The starting design is a 66-residue helical minibinder that lays its first two helices against a bacterial CheW-like domain-containing protein.

Target: MKVTPRTLEAAQEAEALELLERRASRLREQGENTVEEAVHWIAEFPLGEERYALSLESLRAALPLKMVSPVPLSAPHVVGVLRFQGQVLAALSLASLLGGHGWRQDPAVLLVVDRGDGELCALDCEAIPRPTTLPMSAVEAARVRAEGAVMEVFTQDRQLIHLIDLKRLFSATRGTGARHAR

Starting design: SREALELAMFNLAIKGGPETPAKVVEVYTKADEEPYTPEELIEALKEYLSPEDFEKFMEFLRQMEQ

A model of the two together, with the target as the first chain:
Amino acid sequence: MKVTPRTLEAAQEAEALELLERRASRLREQGENTVEEAVHWIAEFPLGEERYALSLESLRAALPLKMVSPVPLSAPHVVGVLRFQGQVLAALSLASLLGGHGWRQDPAVLLVVDRGDGELCALDCEAIPRPTTLPMSAVEAARVRAEGAVMEVFTQDRQLIHLIDLKRLFSATRGTGARHAR
Amino acid sequence: SREALELAMFNLAIKGGPETPAKVVEVYTKADEEPYTPEELIEALKEYLSPEDFEKFMEFLRQMEQ
């Protein structure tokens, strides 16, 4: 412990330091509706034995899987199509997009997402996601380290959440002549 | 059904106001501590949510049960 617990002055100094850190965090965020600790809202769901997530702001709806219609002779990552708010969307296998192998694919829901450019699609998902938060600092650190579309975010309990960057995921499939060997 | 209820709650977290995801998490936390019937969960949501958010939730629930 950095502060000696034997004195009231030490306790008051620790409290003052905490207050200063809180104020500094608020000043960094004053152009936004500031909270004392910046958080990133996510939708967490299982994929195999791992914890995966999407940013909550990228989601537009969660729909029953029965709404998808299969498309004959479609690519392996294509689950089918669905109608959403007057549009026809592609439904895609999230496991296939992530290059998953050996995963038991037993989807239960469709997640309508913004691909990062206003273009919508649906992703299959094994379970209805749960909303939760990650510290923004942890997300930013993971973004810096990420070499692909998946940001590995460590929680305070030292557990791993795989946060998917949809813009990077779909950008890699569109334009770069995929680095599938890496 | 339980699935329709969970979908409606999650859609509320996506489409509600800025405070709504935190309210949905609170309800999930309570439901995880003690099993609830769908009716009990709906009553808890009615008490906890604003009237506007509760109406959105009920609309989502009707859509999911069609």

On binder helix 1, L7, F10 and I14 cover a largely nonpolar patch that includes the target's L59, A62, P64 and I128, while the binder's N11 hydrogen-bonds to the A62 backbone. Helix 2 rests on the target's W41 and P131, and its D32 forms a salt bridge with the target's R130.

All structures and outcomes here are computed predictions, untested by experiment. Each variant is compared with the incumbent, the best design so far.

## Positions 6, 10 and 22

What does E6S/F10L/A22Y do? Predicted affinity falls. The binder shifts, and where F10 reached from the target's A43 and L56 across to P131, leucine touches only A62 and P129. Y22 also loses alanine's contact with the target's W41, so either loss could matter.

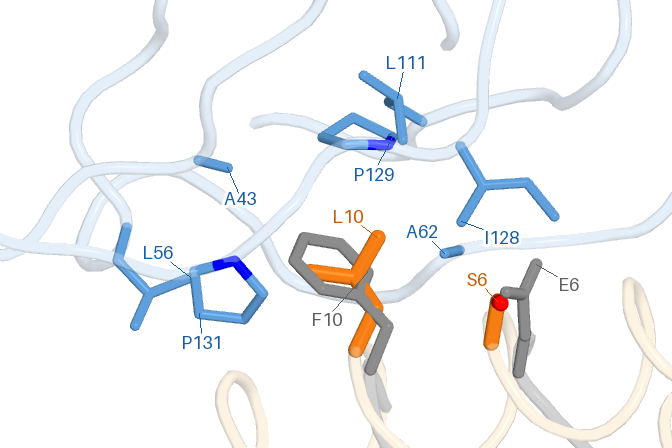
F10L and E6S near the target's A62, I128 and P129, with old side chains gray, new ones orange and target residues blue. Here and below, any dashes link polar atoms that lie close in one sampled model; some don't hold up in repeat predictions, and the text doesn't count them.

## Along helix 1

How does L7S/F10I/N11I fare? The calculation strongly disfavors it. The binder sits differently, and none of the new residues keeps a steady hold on the target. Two large nonpolar side chains and the hydrogen-bonding amide are replaced together, so their effects cannot be separated.

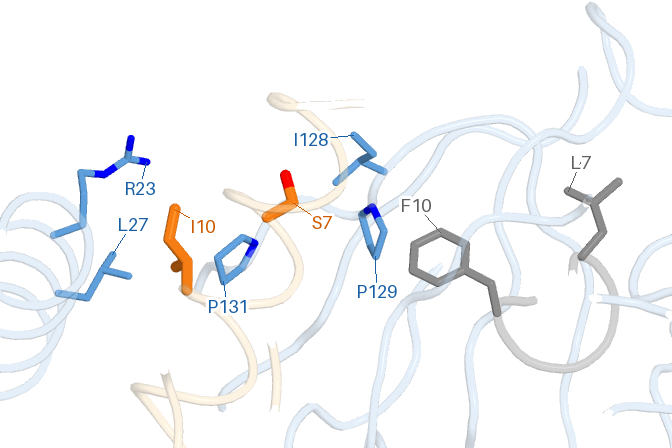
F10I and L7S with the target's R23, L27, I128 and P129, the old binder overlaid on the new pose.

## Glycine and proline

What about L7G/A22P? It is predicted to weaken binding. The binder adopts another pose, with P22 against the target's W41 and E57. Glycine has no side chain to replace leucine's packing on the target's A62, P64 and I128, and both new residues can unsettle helices.

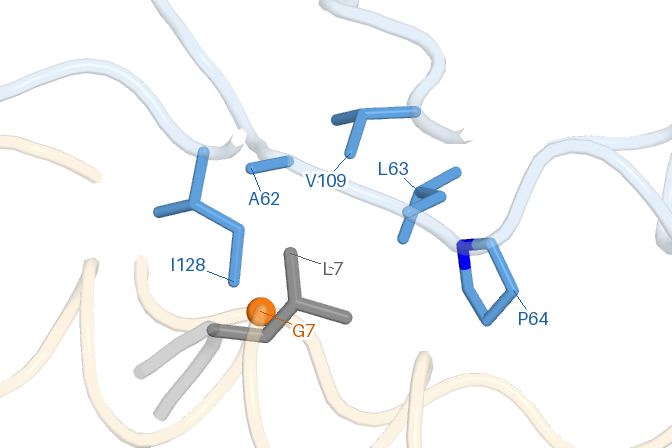
L7G beside the target's A62, P64 and I128.

## Tyrosine and asparagine

Does L7Y/D32N make a difference? Predicted affinity holds about level. Tyrosine adds the target's L63 and V109 to leucine's contacts, but neutral N32 gives up the salt bridge to R130. The binder's E6, N11 and K15 also lose packing, so gains and losses may cancel.

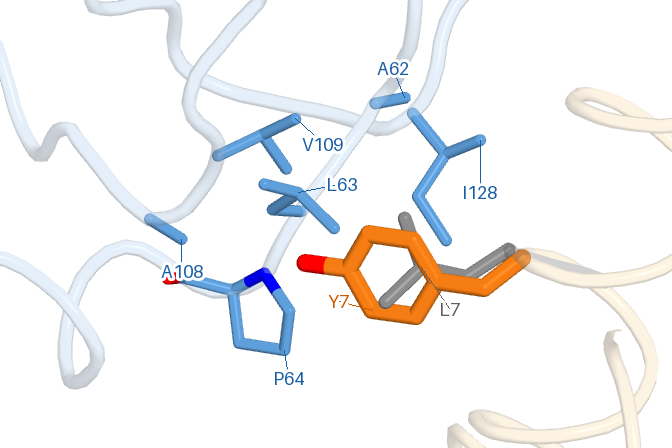
L7Y among the target's L63, P64, V109 and I128.

## The polar contacts

What happens with N11T/D32R? Predicted affinity drops sharply, and the binder cannot be placed with confidence. Threonine may be too short to reach the target's A62 backbone, while arginine would set a positive charge beside the target's R130.

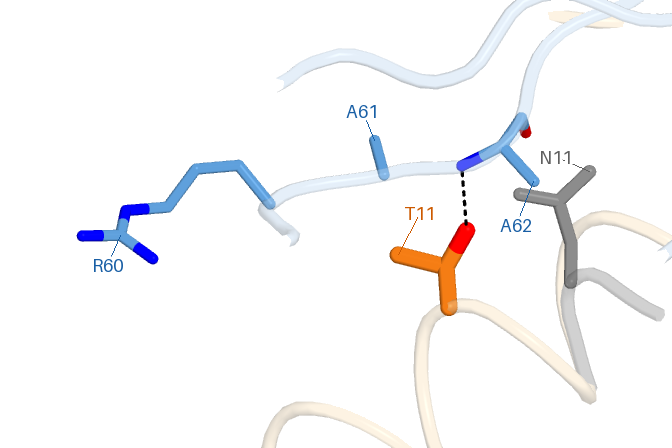
N11T near the target's R60, A61 and A62.

## Helices 2 and 3

Where does P21T/Y48I lead? Predicted affinity rises, making this the incumbent. T21 keeps proline's contact with the target's W41 but leaves L56. As the binder shifts, its K15 trades packing on the target's A61 for a hydrogen bond to the R60 backbone. Position 48 makes no steady target contact before or after, and the credit cannot be assigned.

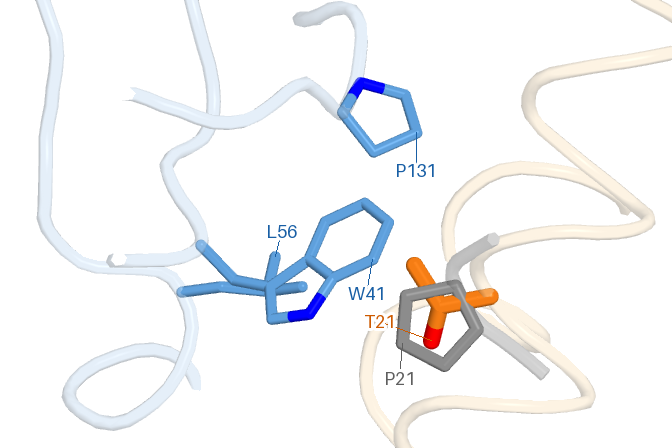
P21T with the target's W41, L56 and P131, the old binder overlaid on the new pose.

## Helix 1 and a loop

How does L7F/Y36P compare? The calculation disfavors it. Phenylalanine extends to the target's L63 and V109, but the binder shifts, losing N11's packing and K15's hydrogen bond. P36 lies in a loop off the interface, where it might alter how the helices are held.

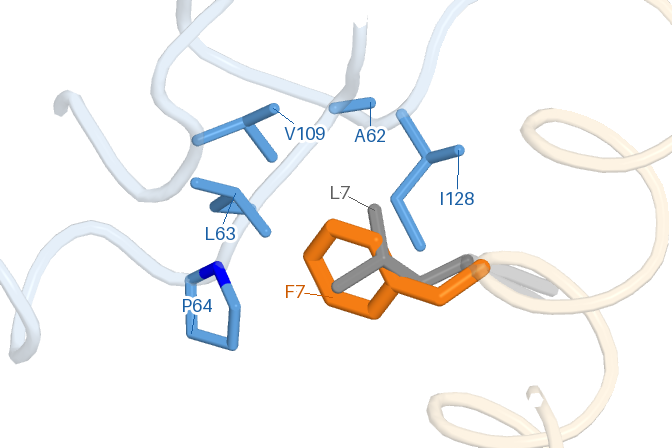
L7F against the target's L63, P64, V109 and I128.

## Changing the charges

What follows from L7E/F10R/E19T? Predicted binding is far weaker, and no reliable placement emerges. The binder's E19 had no steady target contact, but L7 and F10 covered nonpolar surface. The cost of burying charges there is a likely explanation.

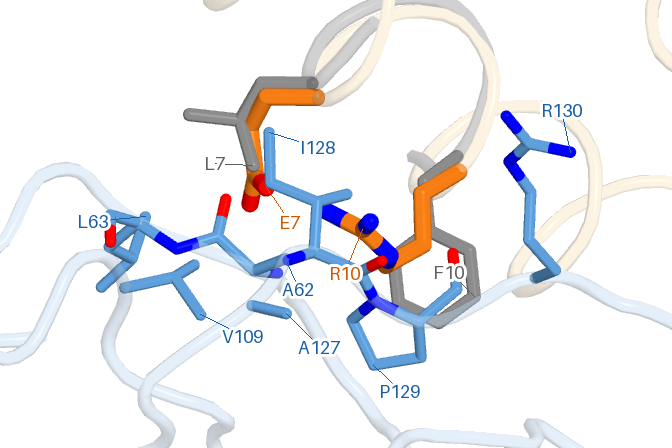
F10R and L7E near the target's A62, I128 and P129, with the variant overlaid on the earlier pose.

## Tryptophan and isoleucine

What is the effect of L7W/K30I? Predicted affinity falls steeply. Tryptophan reaches the same target residues as phenylalanine, and I30 finds the target's R23 and L27. However, the binder shifts, its N11 loses both hydrogen bond and packing with A62, and its F10 leaves L59. Fresh contacts, including a salt bridge from the binder's E34 to R23, apparently do not compensate.

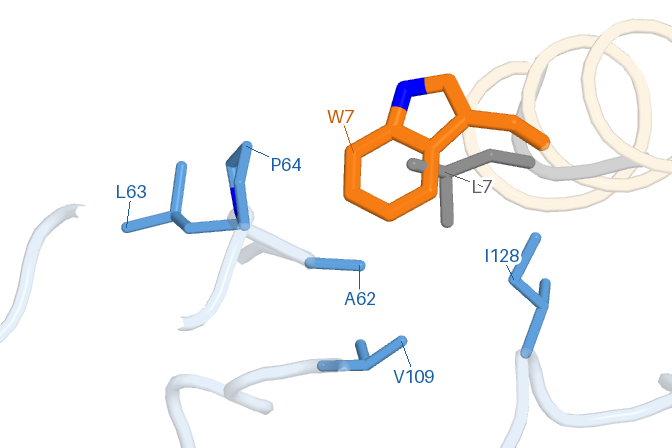
L7W beside the target's A62, L63, P64 and V109.

## Positions 7 and 13

And L7F/A13S? This pair is favored by the calculation and becomes the incumbent. F7 again adds the target's L63 and V109, and S13 keeps alanine's contact with P131, although the binder's K15 loses its hydrogen bond. L7F has now fared differently with different companions, so its extra reach alone does not decide the outcome.

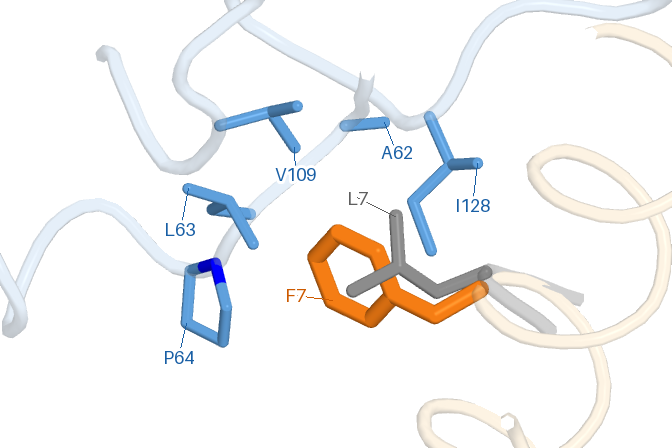
L7F with the target's A62, L63, V109 and I128.

## Exchanging aromatics

What does F10M/Y28W/Y36L bring? It is predicted to strengthen binding and is carried forward. Flexible M10 keeps the target's A62, I128, P129 and P131 but gives up A43, L56 and L59, and a salt bridge from the binder's E6 to R130 goes too. W28, like tyrosine, lies on the target's R130 and P131, while L36 stays off the interface. The broader ring may pack better, but the contacts do not explain the gain.

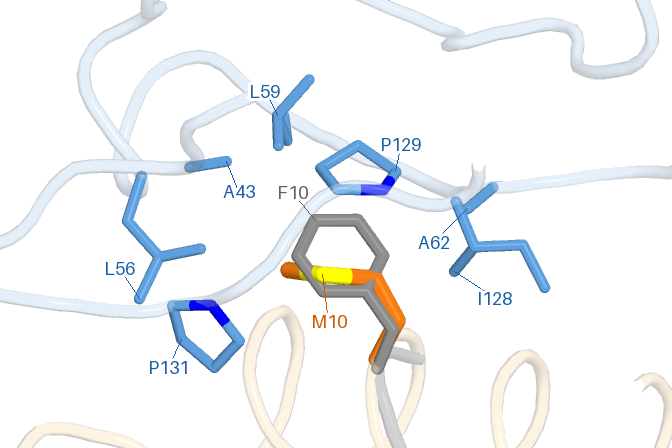
F10M with the target's A62, I128, P129 and P131, the old binder overlaid on the new pose.

## Across both helices

How is F7Q/V25M/T29R received? Predicted affinity declines. Polar Q7 retains only the target's V109 and I128, and the binder's M10 slips off I128 and P131. M25 adds the target's T132, while R29 makes no steady contact. Thinner packing under helix 1 is a plausible cause.

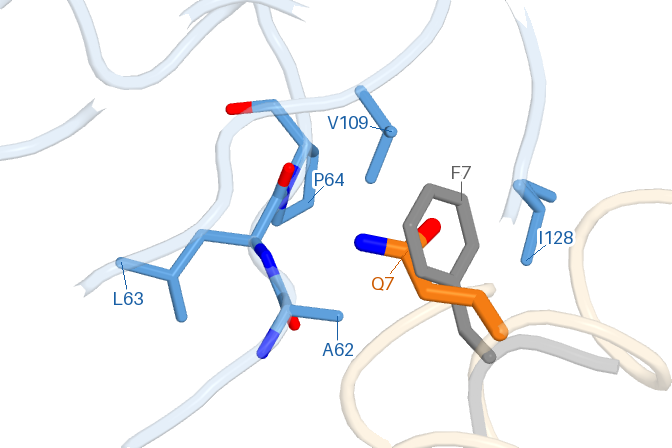
F7Q near the target's P64, V109 and I128.

## Positions 9, 10 and 15

What comes of M9K/M10F/K15Q? The calculation disfavors it heavily. The restored phenylalanine adds the target's A43, but the binder shifts, and its E6 and S13 lose their packing. Positions 9 and 15 have little target contact either way. Since F10 served in earlier incumbents, the ring cannot simply be blamed.

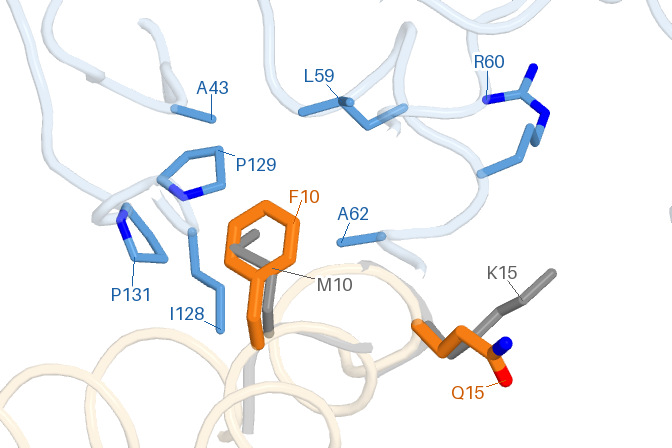
M10F and K15Q with the target's A43, R60 and P131, the old binder overlaid on the new pose.

## Positions 14 and 32

How about I14M/D32W? Predicted binding weakens greatly. M14 keeps the target's L59, R60 and A61 and adds A62, whereas W32 only grazes R130. The broken salt bridge may contribute, but the D32N variant lost it without an overall penalty, so tryptophan's bulk or the change at 14 may also matter.

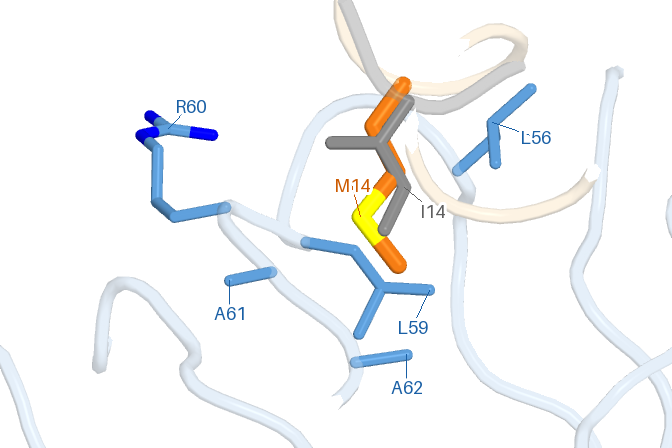
I14M against the target's L59, R60, A61 and A62.

## Near the termini

Does E3Q/Q66E matter? Predicted affinity is essentially unchanged. The binder's residue 3 brushes the target's I128 in either form, and its residue 66 loses only a faint contact with the target's K66. Both seem too peripheral to count for much.

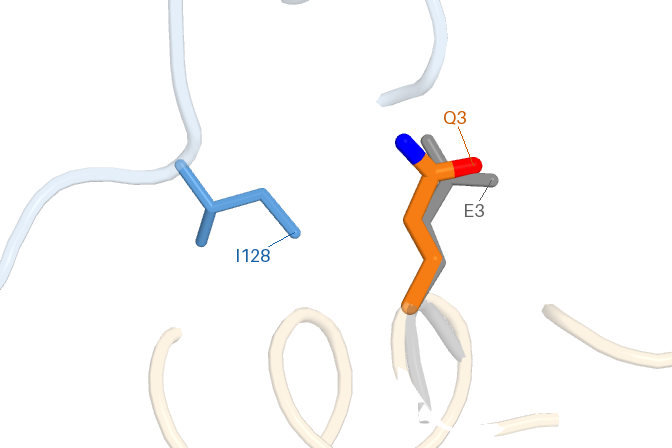
E3Q beside the target's I128.

## Leucine and glutamine

What does F7L/E33Q change? The calculation has no clear preference, so the incumbent stays. Leucine now reaches the same target residues as phenylalanine, including L63 and V109, and position 33 remains off the interface. A ring at 7 appears unnecessary in this setting.

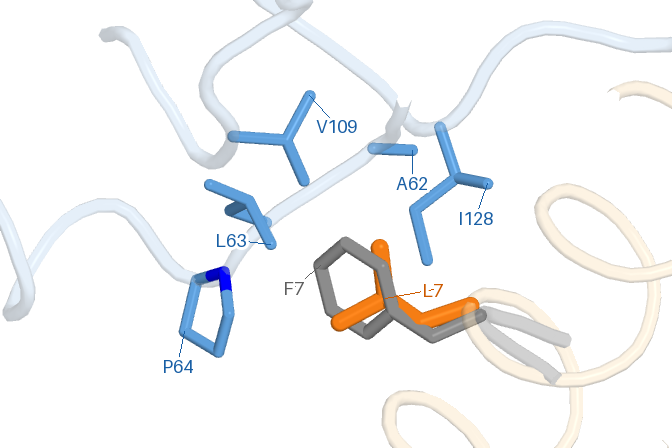
F7L among the target's L63, P64, V109 and I128.

## What the target wants

The best design carries L7F/F10M/A13S/P21T/Y28W/Y36L/Y48I. Its interface is modelled with confidence, and its predicted affinity is far above that of the start.

Final design: SREALEFAMMNLSIKGGPETTAKVVEVWTKADEEPLTPEELIEALKEILSPEDFEKFMEFLRQMEQ

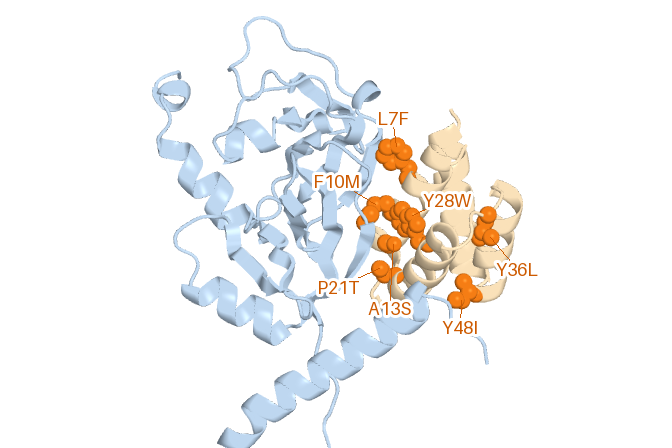
The final complex, with the target pale blue, the binder pale orange and side chains that differ from the start as orange spheres.

Because replacements came in groups, the preferences at individual positions are inferences. On binder helix 1, the predictions favor phenylalanine or leucine at 7, covering the target's A62 to P64, V109 and I128. They favor methionine at 10, in the final context, against the target's P129 and P131. The best design also retains N11 for its hydrogen bond to the target's A62 backbone, and I14 over L59 to A61.

On helix 2, the favored arrangement puts compact T21, A22 and V25 on the target's W41, an aromatic at 28 across R130 and P131, and aspartate at 32 to pair with R130.

The predictions argue against tiny, charged or small polar residues at binder position 7, and against glutamine or tryptophan there. Variants with leucine, isoleucine or arginine at 10, a replaced N11, or arginine or tryptophan at 32 are also disfavored. Extra contacts are no guarantee of higher predicted affinity, particularly when the hold of helix 1 loosens as they form.